Student: The target is a DUF4288 domain-containing protein from an unclassified Xanthomonas: MPAYLYTVWFRDNAVDQCEQDHEWPACIEIVAPHAELAAAWGTALASDYARRHVGLTRLGQSIEALAAGPSGKLPLVQYGAPATDAEIGW

The starting design is a 92-residue minibinder: HVRLAIKNPELGVIMAFIFEDGKVKKIKVPVWDEREKYVARKPFDEEITIEEALEIVRRFLEELGFSEEEIEELLRQAREALEAMEEYLRRQ

Structure prediction before any mutation:
């Protein structure tokens, strides 16, 4: 089954905009039948993460195919499977 | 401002840059390593050139223990993206 790299930027509204930790990108790899489902699942995970971490706002996101499959360097989740903070690594 | 994330999943690296007024302002190199998640930054109140940004990235990648070959690949990728973004913003 194909793998995809999901990237999302977060803004932490509790951190001063001058600080380095005010905005950052997060990545996770998602196994899914196709890119649209991978992006939808990434969006669901990122939205849930932002809901549970006070002050976080989701910004832009992207989805890219991993032609060689999962990298082995980043967290990997399955489309539709719930994932804990430890499993997503954000 | 404009956000650029340059991703290399094979090496587990994200290189992040924030542009203000068409210039690089902040640099983040969040490496996906359980020991060193967020490692690079620059003072918010300075503008830097692409060459200065790449040198900062090089130093952090060296500190993280990437090989010279890996660093050159990451810097090549970063330069290409940074130059493209700077040109795009100049035309806006």
């Amino acid at each position: 089954m194909p793998a995809y790299l999901y990237t999302v930027w977060f803004r932490d509204n509790a951190v001063d905009q001058c600080e380095q930790d005010h905005e950052w990108p997060a990545c996770i790899e998602i196994v899914a039948p196709h890119a649209e489902l991978a992006a939808a699942w990434g969006t669901a995970l990122a939205s849930d993460y932002a809901r549970r971490h006070v002050g976080l706002t989701r910004l832009g996101q992207s989805i890219e195919a991993l032609a060689a499959g999962p990298s082995g360097k980043l967290p990997l989740v399955q489309y539709g499977a719930p994932a804990t903070d430890a499993e997503i690594g954000w | 401002h404009v956000r650029l994330a340059i991703k290399n999943p094979e090496l587990g690296v994200i290189m992040a840059f924030i542009f203000e007024d068409g210039k690089v302002k902040k640099i983040k190199v969040p490496v996906w390593d359980e020991r060193e998640k967020y490692v690079a930054r620059k003072p918010f109140d300075e503008e830097i050139t692409i060459e200065e940004a790449l040198e900062i990235v090089r130093r952090f990648l060296e500190e993280l223990g990437f090989s010279e070959e890996e660093i050159e690949e990451l810097l090549r990728q970063a330069r290409e993206a940074l130059e493209a973004m700077e040109e795009y913003l100049r035309r806006q």

How does it sit?

Tutor: Its strands lie against the target's. Binder R3, A5 and A16 pack on target W9, while binder R3 and K7 form salt bridges with target E23 and E64. Binder K26, K28 and K42 hydrogen-bond to the target's Q17–Q20 loop, and binder W32 rests on target L74 and P75. All structures and changes in binding here are computed, not measured.

Student: Does A5->Y/A16->L in the binder raise, lower or preserve binding?

Tutor: It is predicted to lower it sharply, leaving no reliable pose. Both alanines sit against target W9, and A16 also meets target P25, so larger side chains probably don't fit. The starting design remains the current lead.

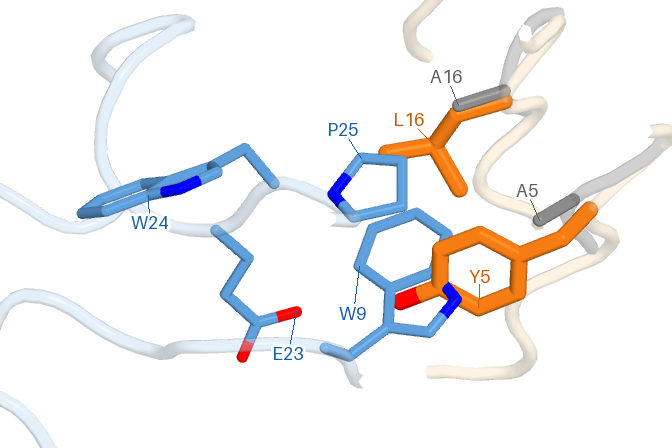
A5->Y/A16->L laid onto the earlier pose near target W9 and P25, with old side chains gray, new ones orange and target residues blue. Throughout, dashed lines are the polar contacts of just the one model drawn; the text goes by what most predictions agree on, which may be fewer bonds.

Student: What does R3->D/I27->V do to the interaction?

Tutor: It loosens it greatly in the prediction, and no dependable pose emerges. Binder I27 only grazes the target, but R3 covers target W9 and L59 and pairs with E23. A short aspartate would plausibly forfeit that packing and repel the glutamate.

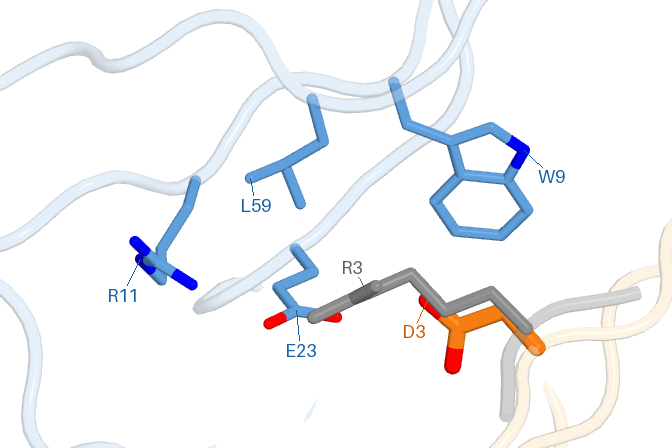
R3->D beside target W9, R11, E23 and L59.

Student: Is the P30->K/I48->V mutant affinity-enhancing, affinity-reducing or neutral?

Tutor: Strongly affinity-enhancing, as modelled, and it becomes the current lead. Binder P30 just brushes target P25, whereas lysine hydrogen-bonds to the backbone of target P25 and W90 and packs on W90. A few contacts fade elsewhere. Position 48 has no lasting contact either way, so lysine is the likelier cause, though it isn't tested alone.

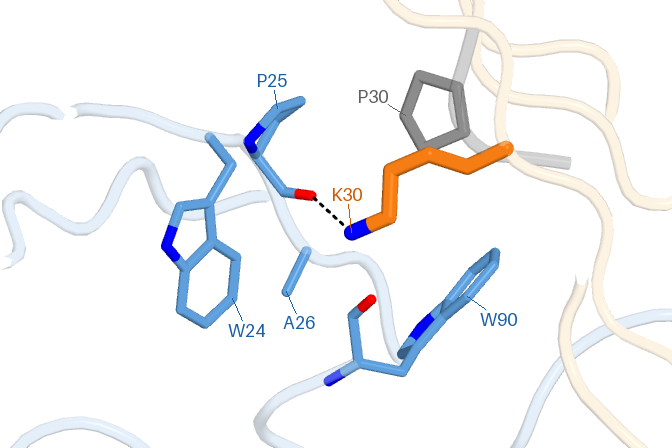
P30->K among target W24, P25, A26 and W90.

Student: Which way does W32->G/K42->E shift affinity?

Tutor: Downward, by the prediction. In the current lead, binder W32 spans target L74, P75, A86, E87 and W90, and glycine hardly reaches that patch. Binder position 42 also loses its backbone hydrogen bond to target Q20. Either loss could matter.

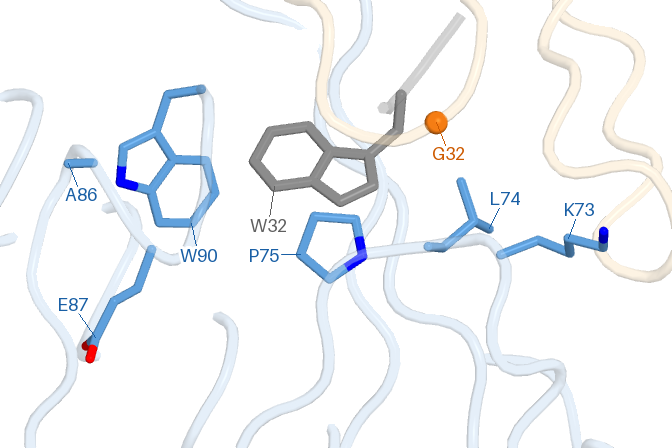
W32->G facing target L74, P75, A86, E87 and W90.

Student: Is K42->A/F44->I neutral for binding?

Tutor: Yes, it is predicted to be about neutral, so the current lead stays. Alanine keeps the backbone bond to target Q20, which suggests the lysine side chain is dispensable. Binder F44's packing on target C18 disappears at little apparent cost.

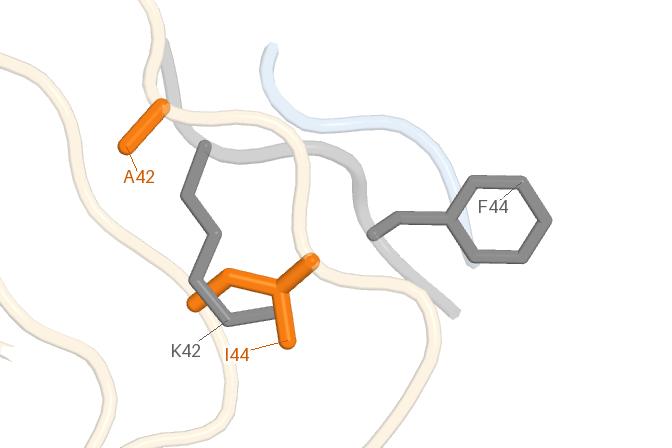
K42->A/F44->I with the old binder laid onto the new pose and no target residue close enough to draw.

Student: Does A16->L/K37->E raise, lower or preserve binding?

Tutor: It lowers predicted binding steeply, with no trustworthy pose. Both mutants carrying L16 fare this way, consistent with crowding at target W9 and P25. But binder K37 packs on target W90, so its charge reversal may contribute.

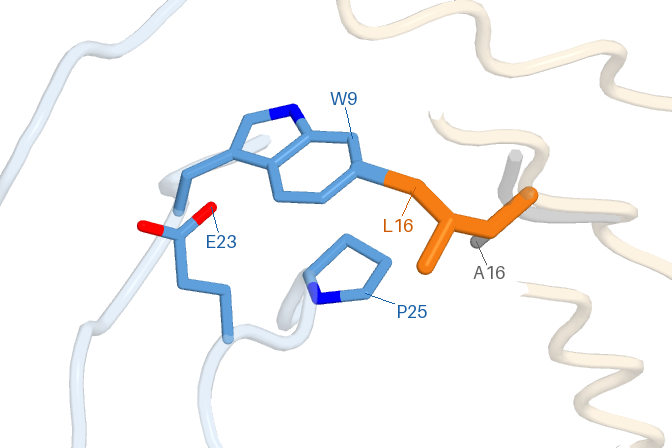
A16->L near target W9, E23 and P25.

Student: What does P9->K/I27->T do to the interaction?

Tutor: The modelled interaction loosens so much that the pose is uncertain. Binder P9 packs on target L66 and makes a backbone hydrogen bond to S71, and a flexible lysine may unsettle that loop. Binder I27's backbone bond to target Q20 is also at stake.

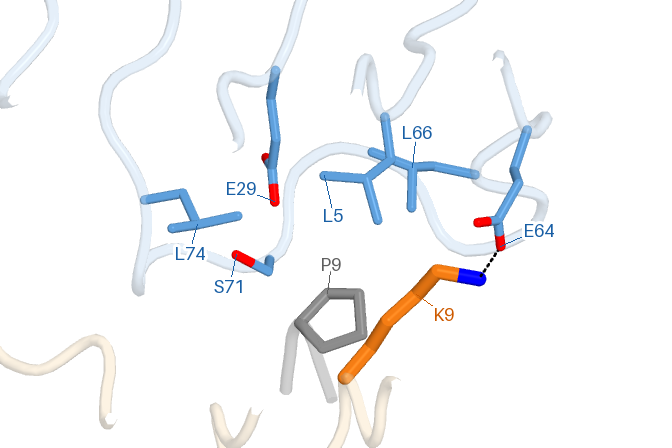
P9->K near target L5, L66, S71 and L74.

Student: How would you classify A5->L/L11->I?

Tutor: As affinity-reducing in the prediction. Binder position 11 skims target K73 either way. Leucine at 5 keeps target P25 but loses W9, and nearby binder H1 and R3 lose target E23 and L59, respectively. The extra bulk may nudge the strand out of place.

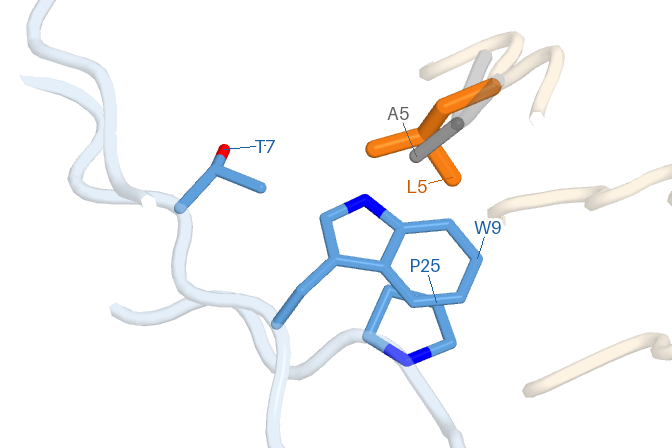
A5->L beside target T7, W9 and P25.

Student: Where does F17->Q/P43->H send affinity?

Tutor: Far downward, computationally. Neither position has much target contact before or after, so their own contacts don't explain it. Elsewhere, binder K30 and K42 lose hydrogen bonds to target P25 and Q20. Replacing phenylalanine with a polar residue might disturb the binder's fold.

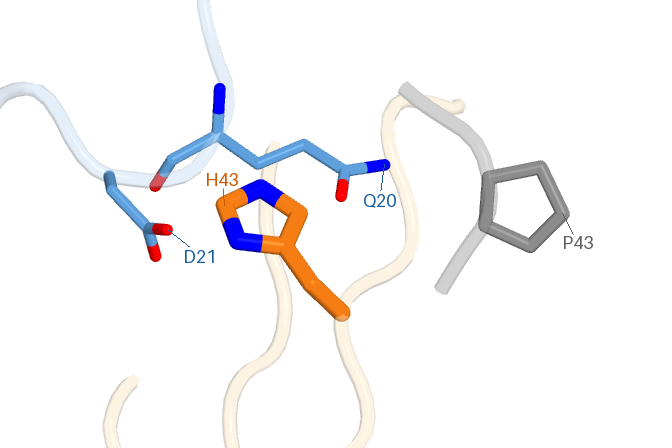
P43->H near target Q20 and D21, with the old binder laid onto the new pose.

Student: Is R41->K/P43->G a neutral change?

Tutor: No, it is predicted to be beneficial, and both swaps join the current lead. Lysine keeps arginine's packing on target Q20 and salt bridge to D21, and glycine only brushes Q20. Binder I14 regains packing on target P25, while binder K26 loses its packing on Q20. The strand may settle better, but the contacts give no clear cause.

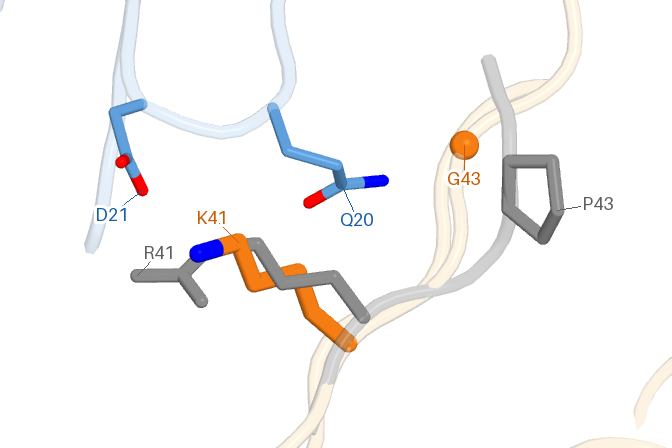
R41->K/P43->G beside target Q20 and D21.

Student: Does R3->G/K30->R raise, lower or preserve binding?

Tutor: It lowers it, the prediction says. Glycine gives up the salt bridge to target E23 and the packing on W9 and L59. Arginine at 30 bonds to the backbone of target G89 instead of P25 and W90, and binder I14 slips off target P25, A26 and W90. Both swaps are suspects.

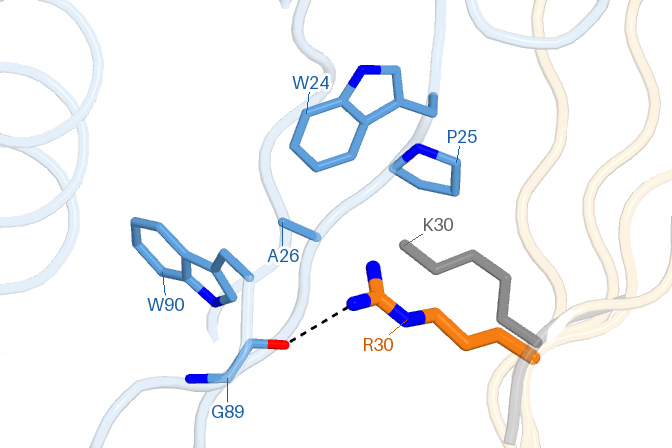
R30, from K30->R, among target P25, G89 and W90.

Student: What does E10->W/K41->R do to the interaction?

Tutor: It is expected to loosen it. Tryptophan adds packing on target L66, and arginine keeps the bridge to target D21 but no longer packs on Q20. Binder I14 loses the same packing as before, so the new contacts apparently don't repay the losses.

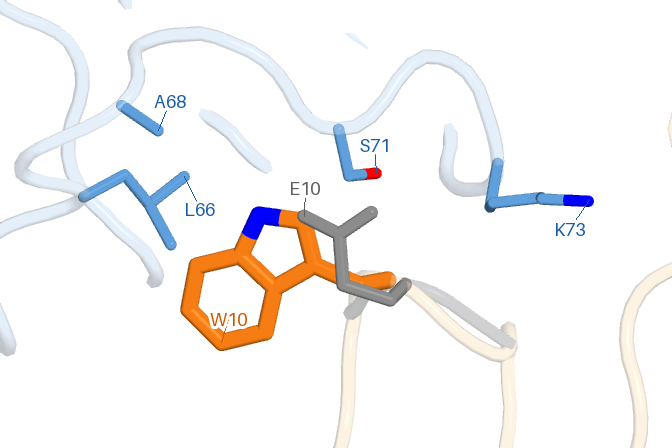
E10->W near target L66, S71 and K73.

Student: Is I27->M/K30->R enhancing, reducing or neutral?

Tutor: Affinity-reducing, as computed. Binder position 27 loses its backbone bond to target Q20. Arginine bonds to target P25 this time but again misses W90. Lysine's slimmer tip may fit better there, although arginine never appears without another swap.

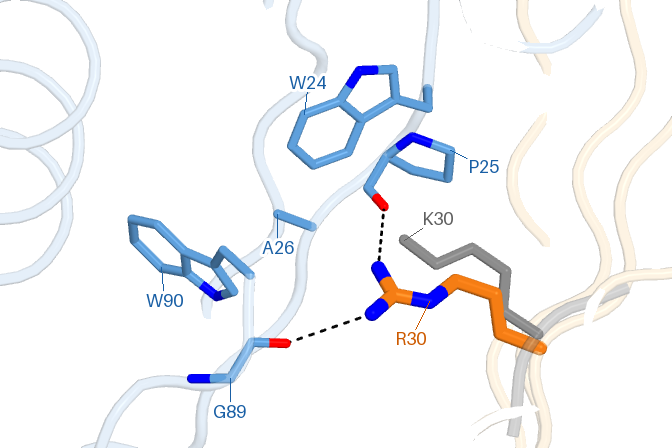
K30->R beside target P25, A26 and W90.

Student: Which way does W32->F/E36->G move affinity?

Tutor: Downward; predicted affinity drops. Binder position 36 has no stable contact before or after. Phenylalanine holds target L74 and P75 but misses A86, E87 and W90, and binder I14 loses packing too. Together with the glycine swap at 32, this suggests the patch needs tryptophan's breadth.

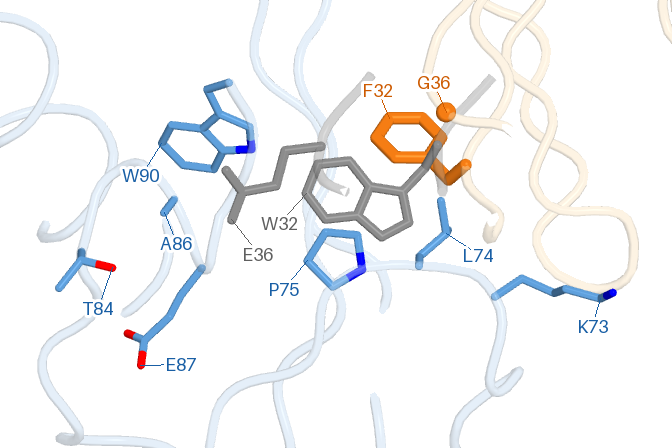
W32->F facing target L74, P75, A86, E87 and W90.

Student: Is K26->A/G43->S neutral?

Tutor: No, it is modelled as detrimental. Serine, like glycine, only grazes target Q20. Alanine cannot make lysine's hydrogen bond to the backbone of target Q17, and binder I27 and K28 lose their bonds to Q20. K26 may therefore help hold this strand against the loop.

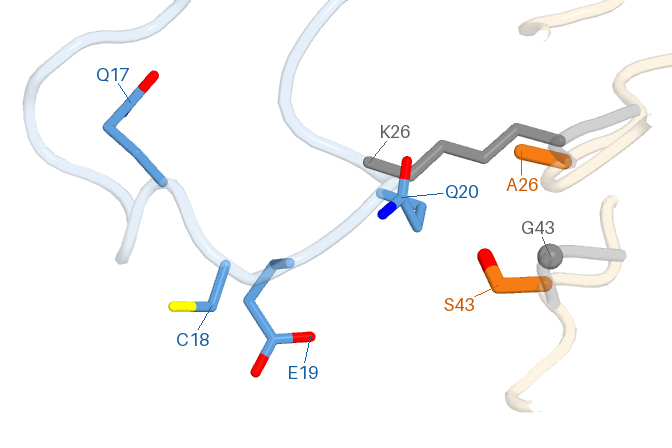
K26->A/G43->S along target Q17, C18, E19 and Q20.

Student: Does P9->W/K41->T raise, lower or preserve binding?

Tutor: Predicted binding falls sharply, with no credible pose. Binder P9 nestles against target L66 and L74, and neither replacement tried there yields a reliable complex, perhaps because the loop needs a compact, rigid residue. Threonine also cannot form K41's salt bridge to target D21.

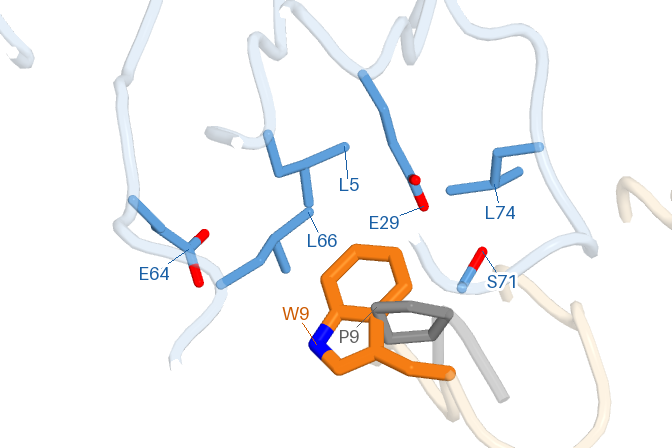
P9->W near target L5, L66, S71 and L74.

Student: Which design is best overall?

Tutor: The current lead, carrying P30->K/R41->K/P43->G/I48->V, has a confidently modelled interface and far better predicted binding than the start. Its sequence is: HVRLAIKNPELGVIMAFIFEDGKVKKIKVKVWDEREKYVAKKGFDEEVTIEEALEIVRRFLEELGFSEEEIEELLRQAREALEAMEEYLRRQ

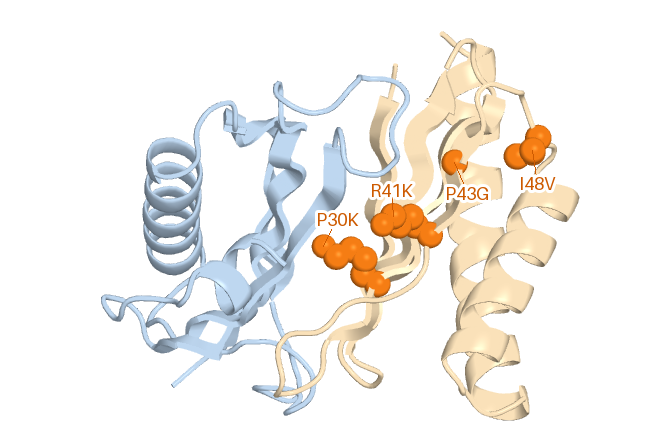
The whole final complex, with the target pale blue, the binder pale orange and side chains that differ from the start as orange spheres.

Student: So what does this target want from a binder?

Tutor: The swaps come in pairs, so each preference is an inference. The predictions favor small alanines at binder positions 5 and 16 against target W9 and P25, proline at 9 by target L66 and L74, and a broad tryptophan at 32 stretching from target L74 to W90. They favor long, positive side chains at binder positions 3 and 41 for target E23 and D21, and lysines at 26 and 30 to reach the target's backbone. Binder K7 and I14, never swapped, supply a salt bridge to target E64 and packing around P25.

The predictions argue against bulk at binder positions 5, 9 and 16, an acid at 3, arginine at 30, a smaller residue at 32, and anything that breaks the backbone hydrogen bonds to target Q20.